The target is the competence protein ComFB from a Bacillota bacterium, in the sequence shown here: MNFKNYMEDVIIEIYNDYKKHNLNYCTCERCMADTIAIALTKMKGKYAVSPEGEIFAKISRDDRQVRADALVVILEAIAQVGKRPNHPL
The starting binder is a nanobody, numbered sequentially from its first residue: QVQLVESGGGLVQPGGSLRLSCVASGFTSKIYRDNWFRQAPGKEREFVAGVSSVSGSTYYADSVKGRFTVSRDDAKNTVYLQMNSLKPEDTGVYYCKRKRLLTGEALWGQGTQVTVSS

The predicted pose of the binder on its target:
Amino acid sequence: MNFKNYMEDVIIEIYNDYKKHNLNYCTCERCMADTIAIALTKMKGKYAVSPEGEIFAKISRDDRQVRADALVVILEAIAQVGKRPNHPL
Amino acid sequence: QVQLVESGGGLVQPGGSLRLSCVASGFTSKIYRDNWFRQAPGKEREFVAGVSSVSGSTYYADSVKGRFTVSRDDAKNTVYLQMNSLKPEDTGVYYCKRKRLLTGEALWGQGTQVTVSS
């Protein structure tokens, strides 16, 4: 399993679920791409001390913790993008 | 309409190199994953290499690691596969696939033939 693809898939899934139930933030293509990219960067930082695929495989067994972390970083990313949108208003 | 068009295939001797291109026309999403697949006659289509538009991460099948490099040029909406140290077992039709990550929708090109033979 590719750790980077796994993390992207988790972020995409949680983001889609959040977007489905929340309508009061910008969902243009640029803002969505920025949000997802920022969220992925924050997740990589949280797991930066897990240098091997073995540690990732161990962490992925507790899918609830990864998903909780993903939601937090997605909410942070949405707020960050909302303060400084990378497109004209 | 969105189309993927591969090019750069051809006949090459073992040890040679080719560079494949896949141009995505009409595609506007920024959130996608590009993969190269290949299919030899009588065999199933197999994964070769891929790259994410969001993370920039690349990934490779074990059979091509160290010999092939996938890359993107966003300005041209193009993904490349640089193939070095080609072997006869690399022969096949190479397809690019682009997956829209938010919807799961996948688009396929028509393929380009690569033949590695003496």
């Amino acid at each position: 399993m590719n750790f980077k693809n796994y993390m992207e898939d988790v972020i995409i899934e949680i983001y889609n679920d959040y977007k489905k139930h929340n309508l009061n933030y910008c969902t243009c293509e640029r803002c969505m791409a920025d949000t997802i990219a920022i969220a992925l960067t924050k997740m990589k930082g949280k797991y930066a001390v897990s240098p091997e695929g073995e540690i990732f495989a161990k962490i992925s067994r507790d899918d609830r913790q990864v998903r909780a972390d993903a939601l937090v970083v997605i909410l942070e990313a949405i707020a960050q993008v909302g303060k400084r949108p990378n497109h004209p208003l | 309409q969105v189309q993927l068009v591969e090019s750069g295939g051809g006949l090459v001797q073992p040890g040679g190199s080719l560079r494949l291109s896949c141009v995505a026309s009409g595609f506007t999403s920024k959130i996608y994953r590009d993969n190269w697949f290949r299919q030899a006659p009588g065999k199933e289509r197999e994964f070769v290499a891929g790259v994410s538009s969001v993370s920039g991460s690349t990934y490779y099948a074990d059979s091509v690691k160290g010999r092939f490099t996938v890359s993107r040029d966003d300005a041209k909406n193009t993904v490349y596969l640089q193939m070095n140290s080609l072997k006869p077992e690399d022969t096949g039709v190479y397809y690019c696939k682009r997956k829209r990550l938010l919807t799961g929708e996948a688009l396929w090109g028509q393929g380009t033939q690569v033949t590695v033979s003496s």
Nothing here was measured in an experiment: the structures, and every statement about binding, are computational predictions.

The first candidate carries two replacements in CDR2, Ser52 to Tyr and Ser57 to Glu. In the starting design, Ser52 hydrogen-bonds to target Glu8, while Ser57 only grazes target Lys44. Predicted binding is greatly reduced, and the starting design remains the running best. The model no longer places the binder with confidence, so there are no new contacts to read. Glu57 would be opposite in charge to Lys44, so charge does not explain the loss; the bulk of Tyr52 in place of a small serine may.

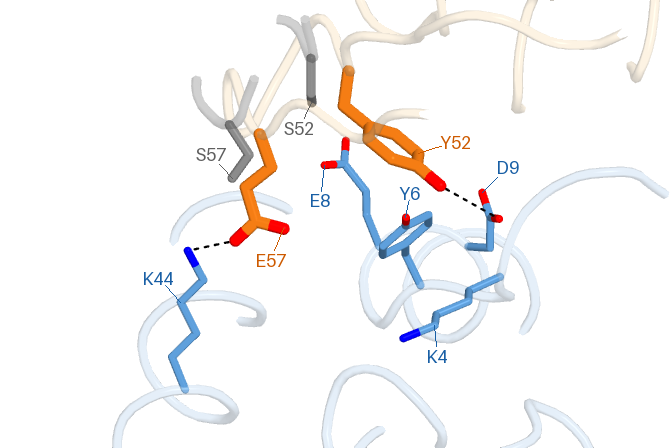
Ser52 to Tyr and Ser57 to Glu near target Glu8 and Lys44, with the old side chains gray, the new ones orange and the target's residues blue. Dashes in these pictures mark polar contacts in a single prediction; only those that persist from model to model count as bonds in the text.

Next come two CDR1 replacements, Ser29 to Lys and Arg33 to Leu. Ser29 hydrogen-bonds to target Glu29, and Arg33 forms a salt bridge with target Glu8 and Asp9. With both changed, predicted binding falls steeply and the candidate is set aside. No reliable placement emerges. Leucine cannot pair with two acidic residues, which probably matters here, though Lys29 may contribute too.

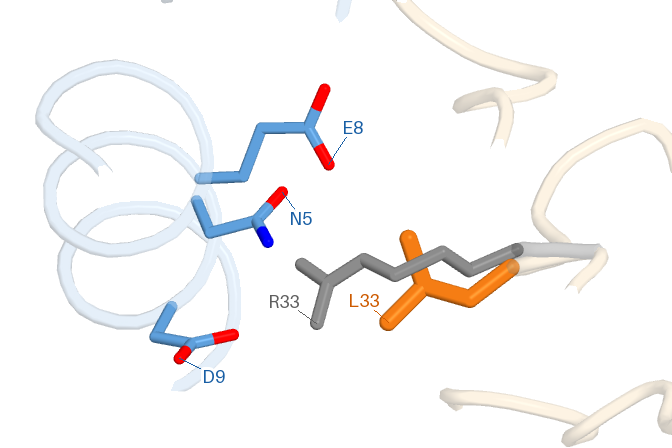
Arg33 to Leu, laid onto the earlier design's placement, beside target Asn5, Glu8 and Asp9.

Another candidate exchanges similar side chains: Ile31 to Leu in CDR1 and Leu102 to Ile in CDR3. Ile31 packs against target Met32, Ala33 and Ile36. Leu102 packs against target Ile12, Tyr15 and Met32, and its backbone hydrogen-bonds to target Asn16. Predicted binding is reduced, though without the collapse seen above, and the running best stands. Leu31 keeps all its neighbors. Ile102 keeps the backbone hydrogen bond but now packs only on Asn16, so the lost nonpolar contacts in CDR3 are the likelier cause.

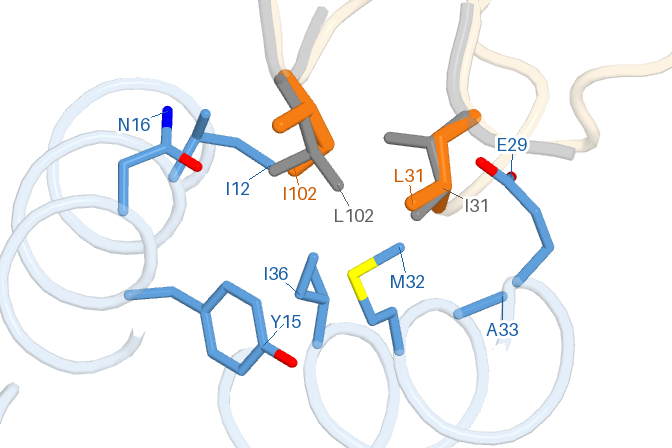
Ile31 to Leu and Leu102 to Ile among target Ile12, Tyr15, Met32 and Ile36.

Ser29 to Arg is then paired with Ile31 to Ala. The serine offers its hydrogen bond to target Glu29, and the isoleucine its packing on Met32, Ala33 and Ile36. The result is a large drop in predicted binding, and neither replacement is kept. The complex is not confidently modelled. Alanine is too small to fill the space isoleucine occupied, a plausible reason, but the pair does not separate that from the effect of Arg29.

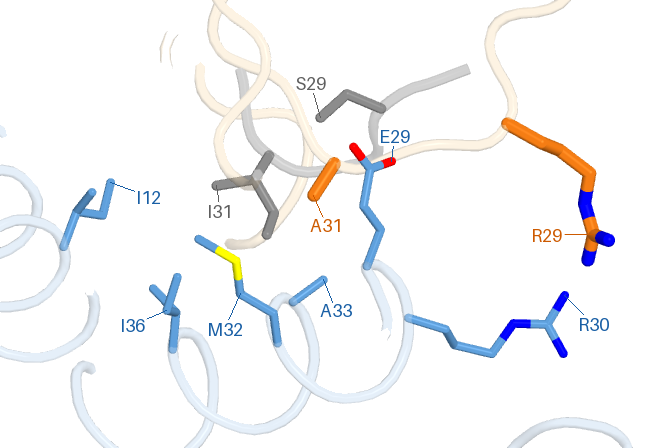
Ser29 to Arg and Ile31 to Ala near target Glu29, Met32, Ala33 and Ile36.

The following candidate has Ile31 to Gly and Val54 to Thr. Ile31 makes the contacts just described, and Val54, in CDR2, packs against target Ile36, Ala37 and Leu40. Predicted binding is again far lower, so the starting design is still the one to beat. The modelled complex loses its definition. Glycine removes the whole side chain and threonine puts a polar group on a nonpolar surface; either could hurt, and the test cannot divide the blame.

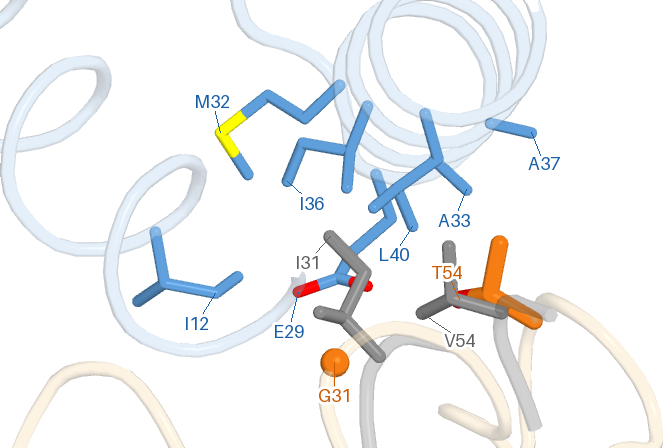
Ile31 to Gly and Val54 to Thr, laid onto the earlier design's placement, near target Ala33, Ile36, Ala37 and Leu40.

Arg33 to Gly now accompanies Val54 to Ile. The arginine holds the salt bridge with target Glu8 and Asp9; the valine packs on Ile36, Ala37 and Leu40. This combination is predicted to bind much more weakly and is not carried forward. The predicted arrangement cannot be trusted, so contacts give no direct account. Losing the positive charge opposite two acids is the more likely culprit, since isoleucine is still nonpolar and only slightly larger than valine.

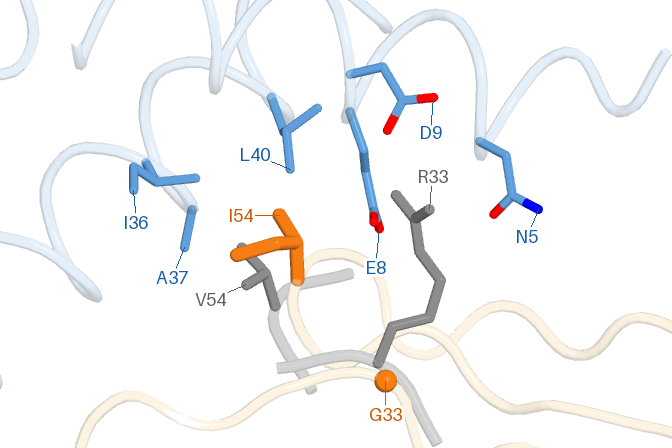
Arg33 to Gly and Val54 to Ile, laid onto the earlier design's placement, near target Glu8, Asp9, Ile36 and Leu40.

Two neighbors in CDR1 change together: Ser29 to Lys and Lys30 to Glu. Ser29 hydrogen-bonds to target Glu29. Lys30 makes a backbone hydrogen bond to the same glutamate and packs on target Arg30 and Ala33. Predicted binding is strongly reduced, leaving the running best untouched. Once more the model settles on no dependable interface. Glu30 would bring a negative charge close to target Glu29, which may contribute.

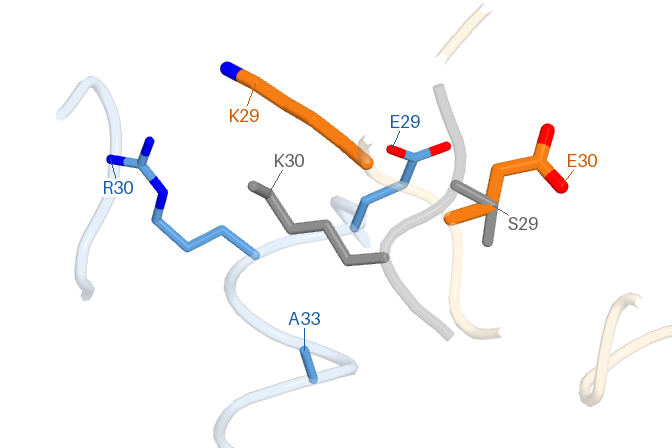
Ser29 to Lys and Lys30 to Glu near target Glu29, Arg30 and Ala33.

The next candidate introduces two tyrosines, Lys30 to Tyr and Arg33 to Tyr. The first replaces the lysine beside target Glu29, Arg30 and Ala33; the second replaces the arginine bridging Glu8 and Asp9. A severe loss of predicted binding follows, and both are dropped. There is no credible interface to inspect. Tyrosine is polar but uncharged, so it cannot restore the salt bridge; what Tyr30 does by itself remains open.

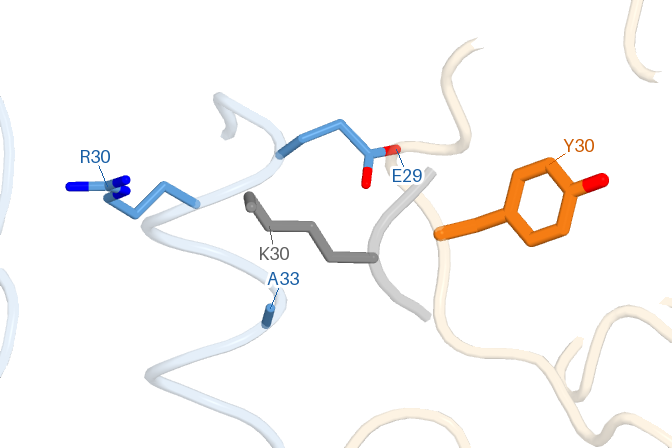
Lys30 to Tyr, laid onto the earlier design's placement, near target Glu29, Arg30 and Ala33.

Lys30 to Glu returns, this time with Ser55 to Gly in CDR2. Lys30 has the contacts given earlier, and Ser55 hydrogen-bonds to target Glu8. Predicted binding is reduced, and the candidate is not adopted. Here the interface can be read: Glu30 keeps its backbone hydrogen bond to Glu29 but loses the packing on Arg30 and Ala33, while Gly55 only grazes target Leu40 and Lys44. Binder Tyr59 gains packing on target Tyr6 and a hydrogen bond to Glu8. That gain seemingly does not offset the losses.

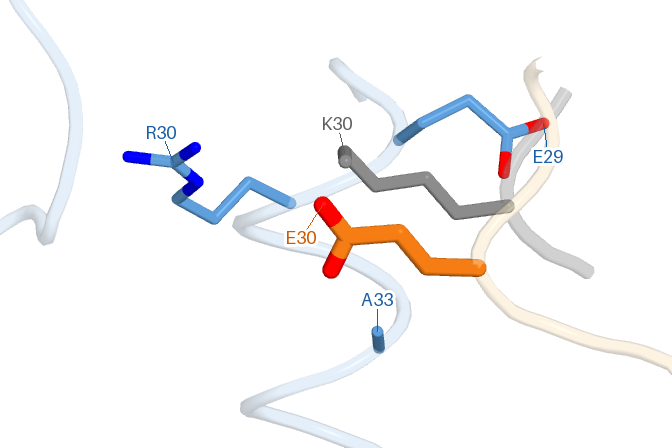
Lys30 to Glu near target Glu29, Arg30 and Ala33.

Ser29 to Tyr joins Tyr59 to Ser. The old serine hydrogen-bonds to target Glu29, and the old tyrosine, in CDR2, packs on target Asn5. Predicted binding is improved, and this candidate becomes the running best, carrying both replacements forward. Tyr29 now packs on Glu29, Ser59 hydrogen-bonds to Asn5, and the unchanged binder Arg100 gains a salt bridge with Glu29. That new pairing of opposite charges may account for much of the gain, but the two replacements are not separated.

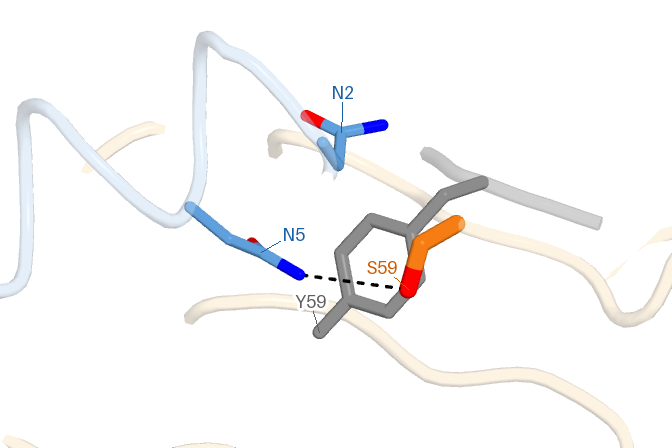
Tyr59 to Ser near target Asn2 and Asn5.

On this new background, Lys30 to Glu is combined with Ile31 to Phe. Lys30 still has its backbone hydrogen bond to target Glu29 and packs on Glu29 and Arg30, though its positive charge lies close to that of Arg30. Ile31 packs on Met32, Ala33 and Ile36. Predicted binding drops sharply, and the running best holds. The placement becomes unreliable. Phenylalanine may be too large for the space beside Ile31's neighbors, and Glu30 again puts a negative charge near Glu29.

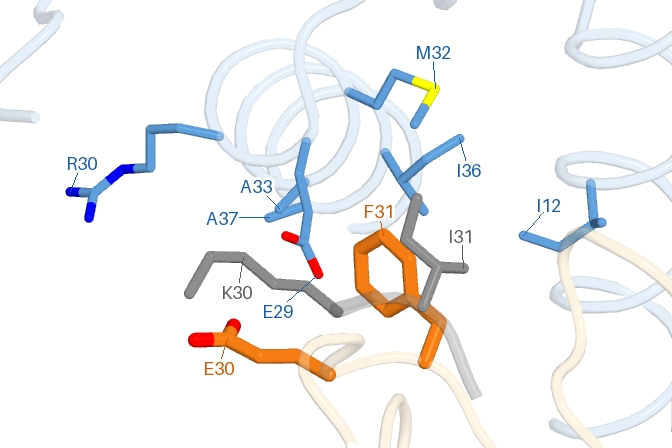
Lys30 to Glu and Ile31 to Phe near target Glu29, Arg30, Met32 and Ile36.

Tyr29 to Arg and Ser52 to Leu are tried together. Tyr29 packs on target Glu29, and Ser52 hydrogen-bonds to target Glu8. The candidate is predicted to be much worse and is discarded. No contacts can be assigned with confidence. Leucine cannot make the hydrogen bond that serine offers Glu8, a reasonable suspect, whereas Arg29 is opposite in charge to Glu29 and its part is unclear.

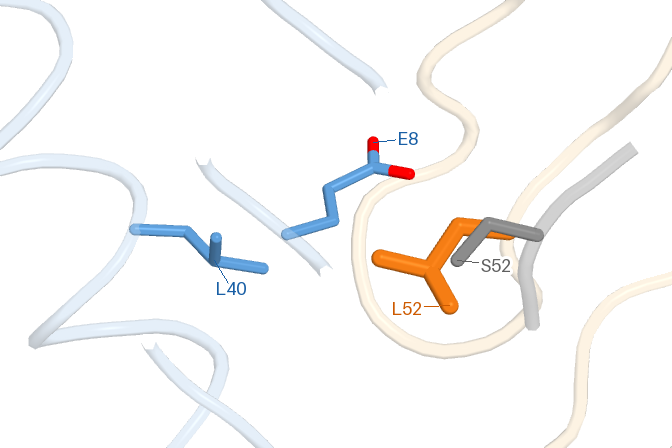
Ser52 to Leu near target Glu8 and Leu40.

Arg33 to Tyr reappears beside Val54 to Arg. One position supplies the salt bridge to target Glu8 and Asp9, the other nonpolar packing on Ile36, Ala37 and Leu40. Predicted binding is heavily reduced, and nothing is carried over. The modelled interface is not dependable. The pair takes a charge away from an acidic site and places one on a nonpolar surface, and both changes look unfavorable.

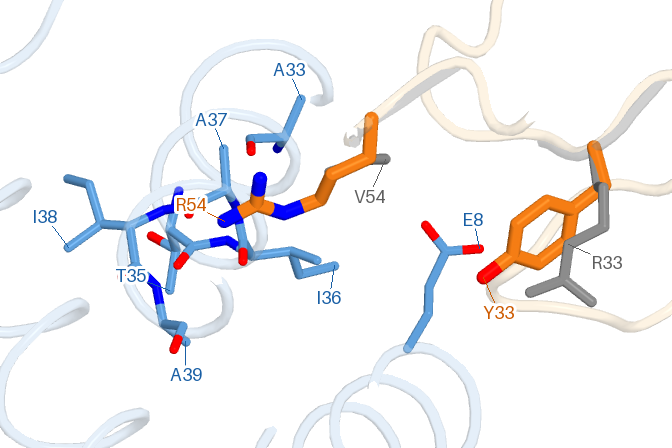
Arg33 to Tyr and Val54 to Arg, laid onto the earlier design's placement, near target Glu8, Ala33, Ile36 and Ala37.

A milder pair follows, Val54 to Ile and Thr58 to Ser. Val54 packs as before, and Thr58 lightly brushes target Asn2. Predicted binding is essentially unchanged, so the running best keeps its valine and threonine. Ile54 packs on Ala33 and Ala37 rather than Ile36, Ala37 and Leu40, while Ser58 gains a backbone hydrogen bond to Asn2. These shifts may simply balance.

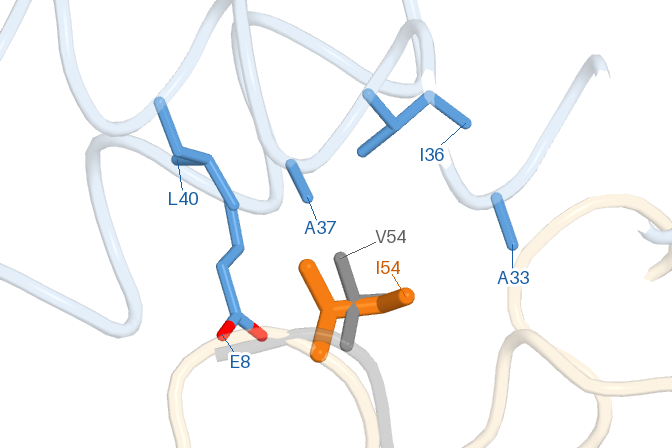
Val54 to Ile near target Ala33, Ile36, Ala37 and Leu40.

In CDR2, Ser55 to Leu is paired with Thr58 to Gln. Ser55 hydrogen-bonds to target Glu8; Thr58 has only its slight contact with Asn2. Predicted binding is improved, and both replacements enter the running best. Leu55 gives up the hydrogen bond and packs on target Ala37 and Leu40, while Gln58 makes light contact with Asn2 and Lys4. The new nonpolar packing is the likelier source of the gain, although Gln58 is not tested alone.

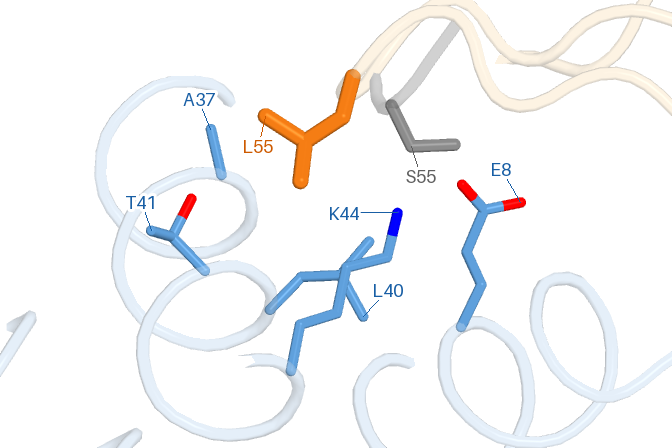
Ser55 to Leu near target Glu8, Ala37 and Leu40.

Lys30 to Leu comes with Ser57 to Trp. Lys30 makes its backbone hydrogen bond to target Glu29 and packs on Glu29, Arg30 and Ala33; Ser57 packs on target Lys4. Predicted binding is improved again, and both replacements are kept. Leu30 retains every listed contact without placing a positive charge near Arg30. Trp57 reaches Lys4, Leu40 and Lys44, and Val54 regains contact with Leu40. The wider surface of tryptophan probably helps, but the shares of the two replacements are unknown.

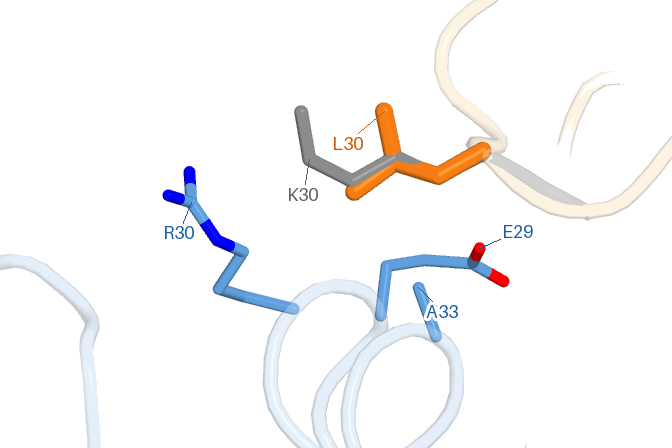
Lys30 to Leu near target Glu29, Arg30 and Ala33.

Attention moves to CDR3 with Arg100 to Lys and Leu101 to Arg. Arg100 forms the salt bridge with target Glu29, and Leu101 packs on target Glu8 and Ile12. Predicted binding is greatly reduced, and the running best is retained. The contacts can no longer be modelled reliably. Lys100 preserves the positive charge, so Arg101, charged where a nonpolar side chain met Ile12, is the stronger suspect.

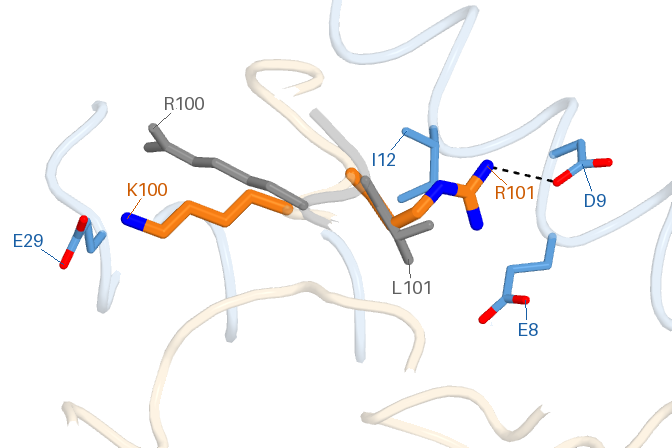
Arg100 to Lys and Leu101 to Arg near target Glu8, Ile12 and Glu29.

Tyr29 to Leu and Leu30 to Ile are replaced together. Tyr29 now only skims target Glu29, while Leu30 has its backbone hydrogen bond to Glu29 and packs on Glu29, Arg30 and Ala33. Predicted binding is reduced, and neither replacement is accepted. Both new residues keep the contacts of the old ones, but Arg100 loses its salt bridge with Glu29. That loss fits the decline; the contacts do not show why it happens.

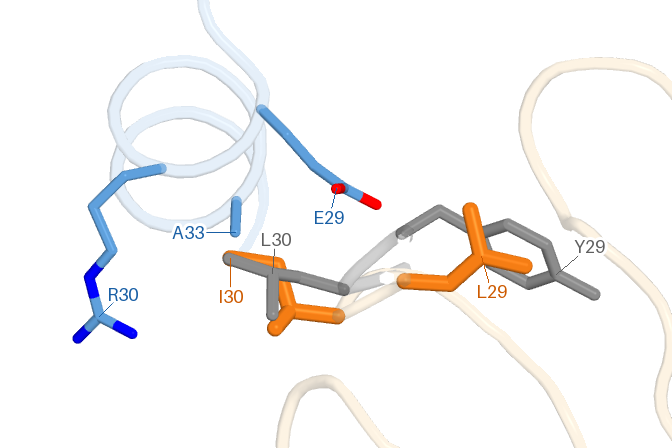
Tyr29 to Leu and Leu30 to Ile near target Glu29, Arg30 and Ala33.

The overall best is therefore the candidate that added Leu30 and Trp57 to Tyr29, Leu55, Gln58 and Ser59, and its predicted binding is greatly improved over the start: QVQLVESGGGLVQPGGSLRLSCVASGFTYLIYRDNWFRQAPGKEREFVAGVSSVLGWQSYADSVKGRFTVSRDDAKNTVYLQMNSLKPEDTGVYYCKRKRLLTGEALWGQGTQVTVSS

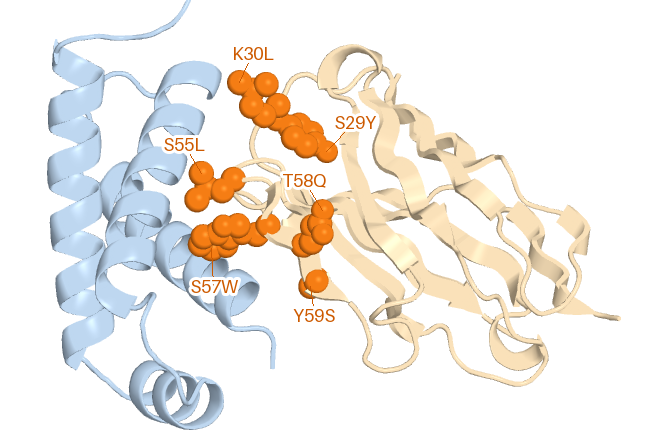
The whole final complex, with the target pale blue, the binder pale orange and the side chains that differ from the start shown as orange spheres.

For this target, the predictions favor a binder that matches a nonpolar helical surface and the acidic residues around it. Position 31 wants isoleucine against target Met32, Ala33 and Ile36; leucine keeps those contacts, but every replacement tried there came in a weaker pair. Position 54 wants a medium-sized nonpolar side chain: valine and isoleucine look nearly interchangeable, while threonine and arginine appear only in failed pairs. In CDR3, leucines at 101 and 102 cover Ile12, with Leu102 also reaching Tyr15 and Met32.

Arg33 faces target Glu8 and Asp9, and each candidate lacking its charge is predicted to be far worse, always with a second change present. Ser52 is best left small and polar beside Glu8. Arg100 is worth keeping for its salt bridge with Glu29.

At the edges, nonpolar reach seems to pay. Leucine at 55 and tryptophan at 57 extend the contact around Leu40 and Lys44, and leucine at 30 suits the space by Arg30 and Ala33 better than glutamate, which appears only in weaker candidates. Tyrosine at 29 and serine at 59 belong to the best design, though their separate value is unproven, as is that of Gln58. What to avoid is charge on the nonpolar surface, loss of the positive charge at 33, and side chains at 31 that are much smaller or bulkier than isoleucine. Because the replacements were tested in pairs, single changes at 29, 30, 57 and 58 would teach the most next.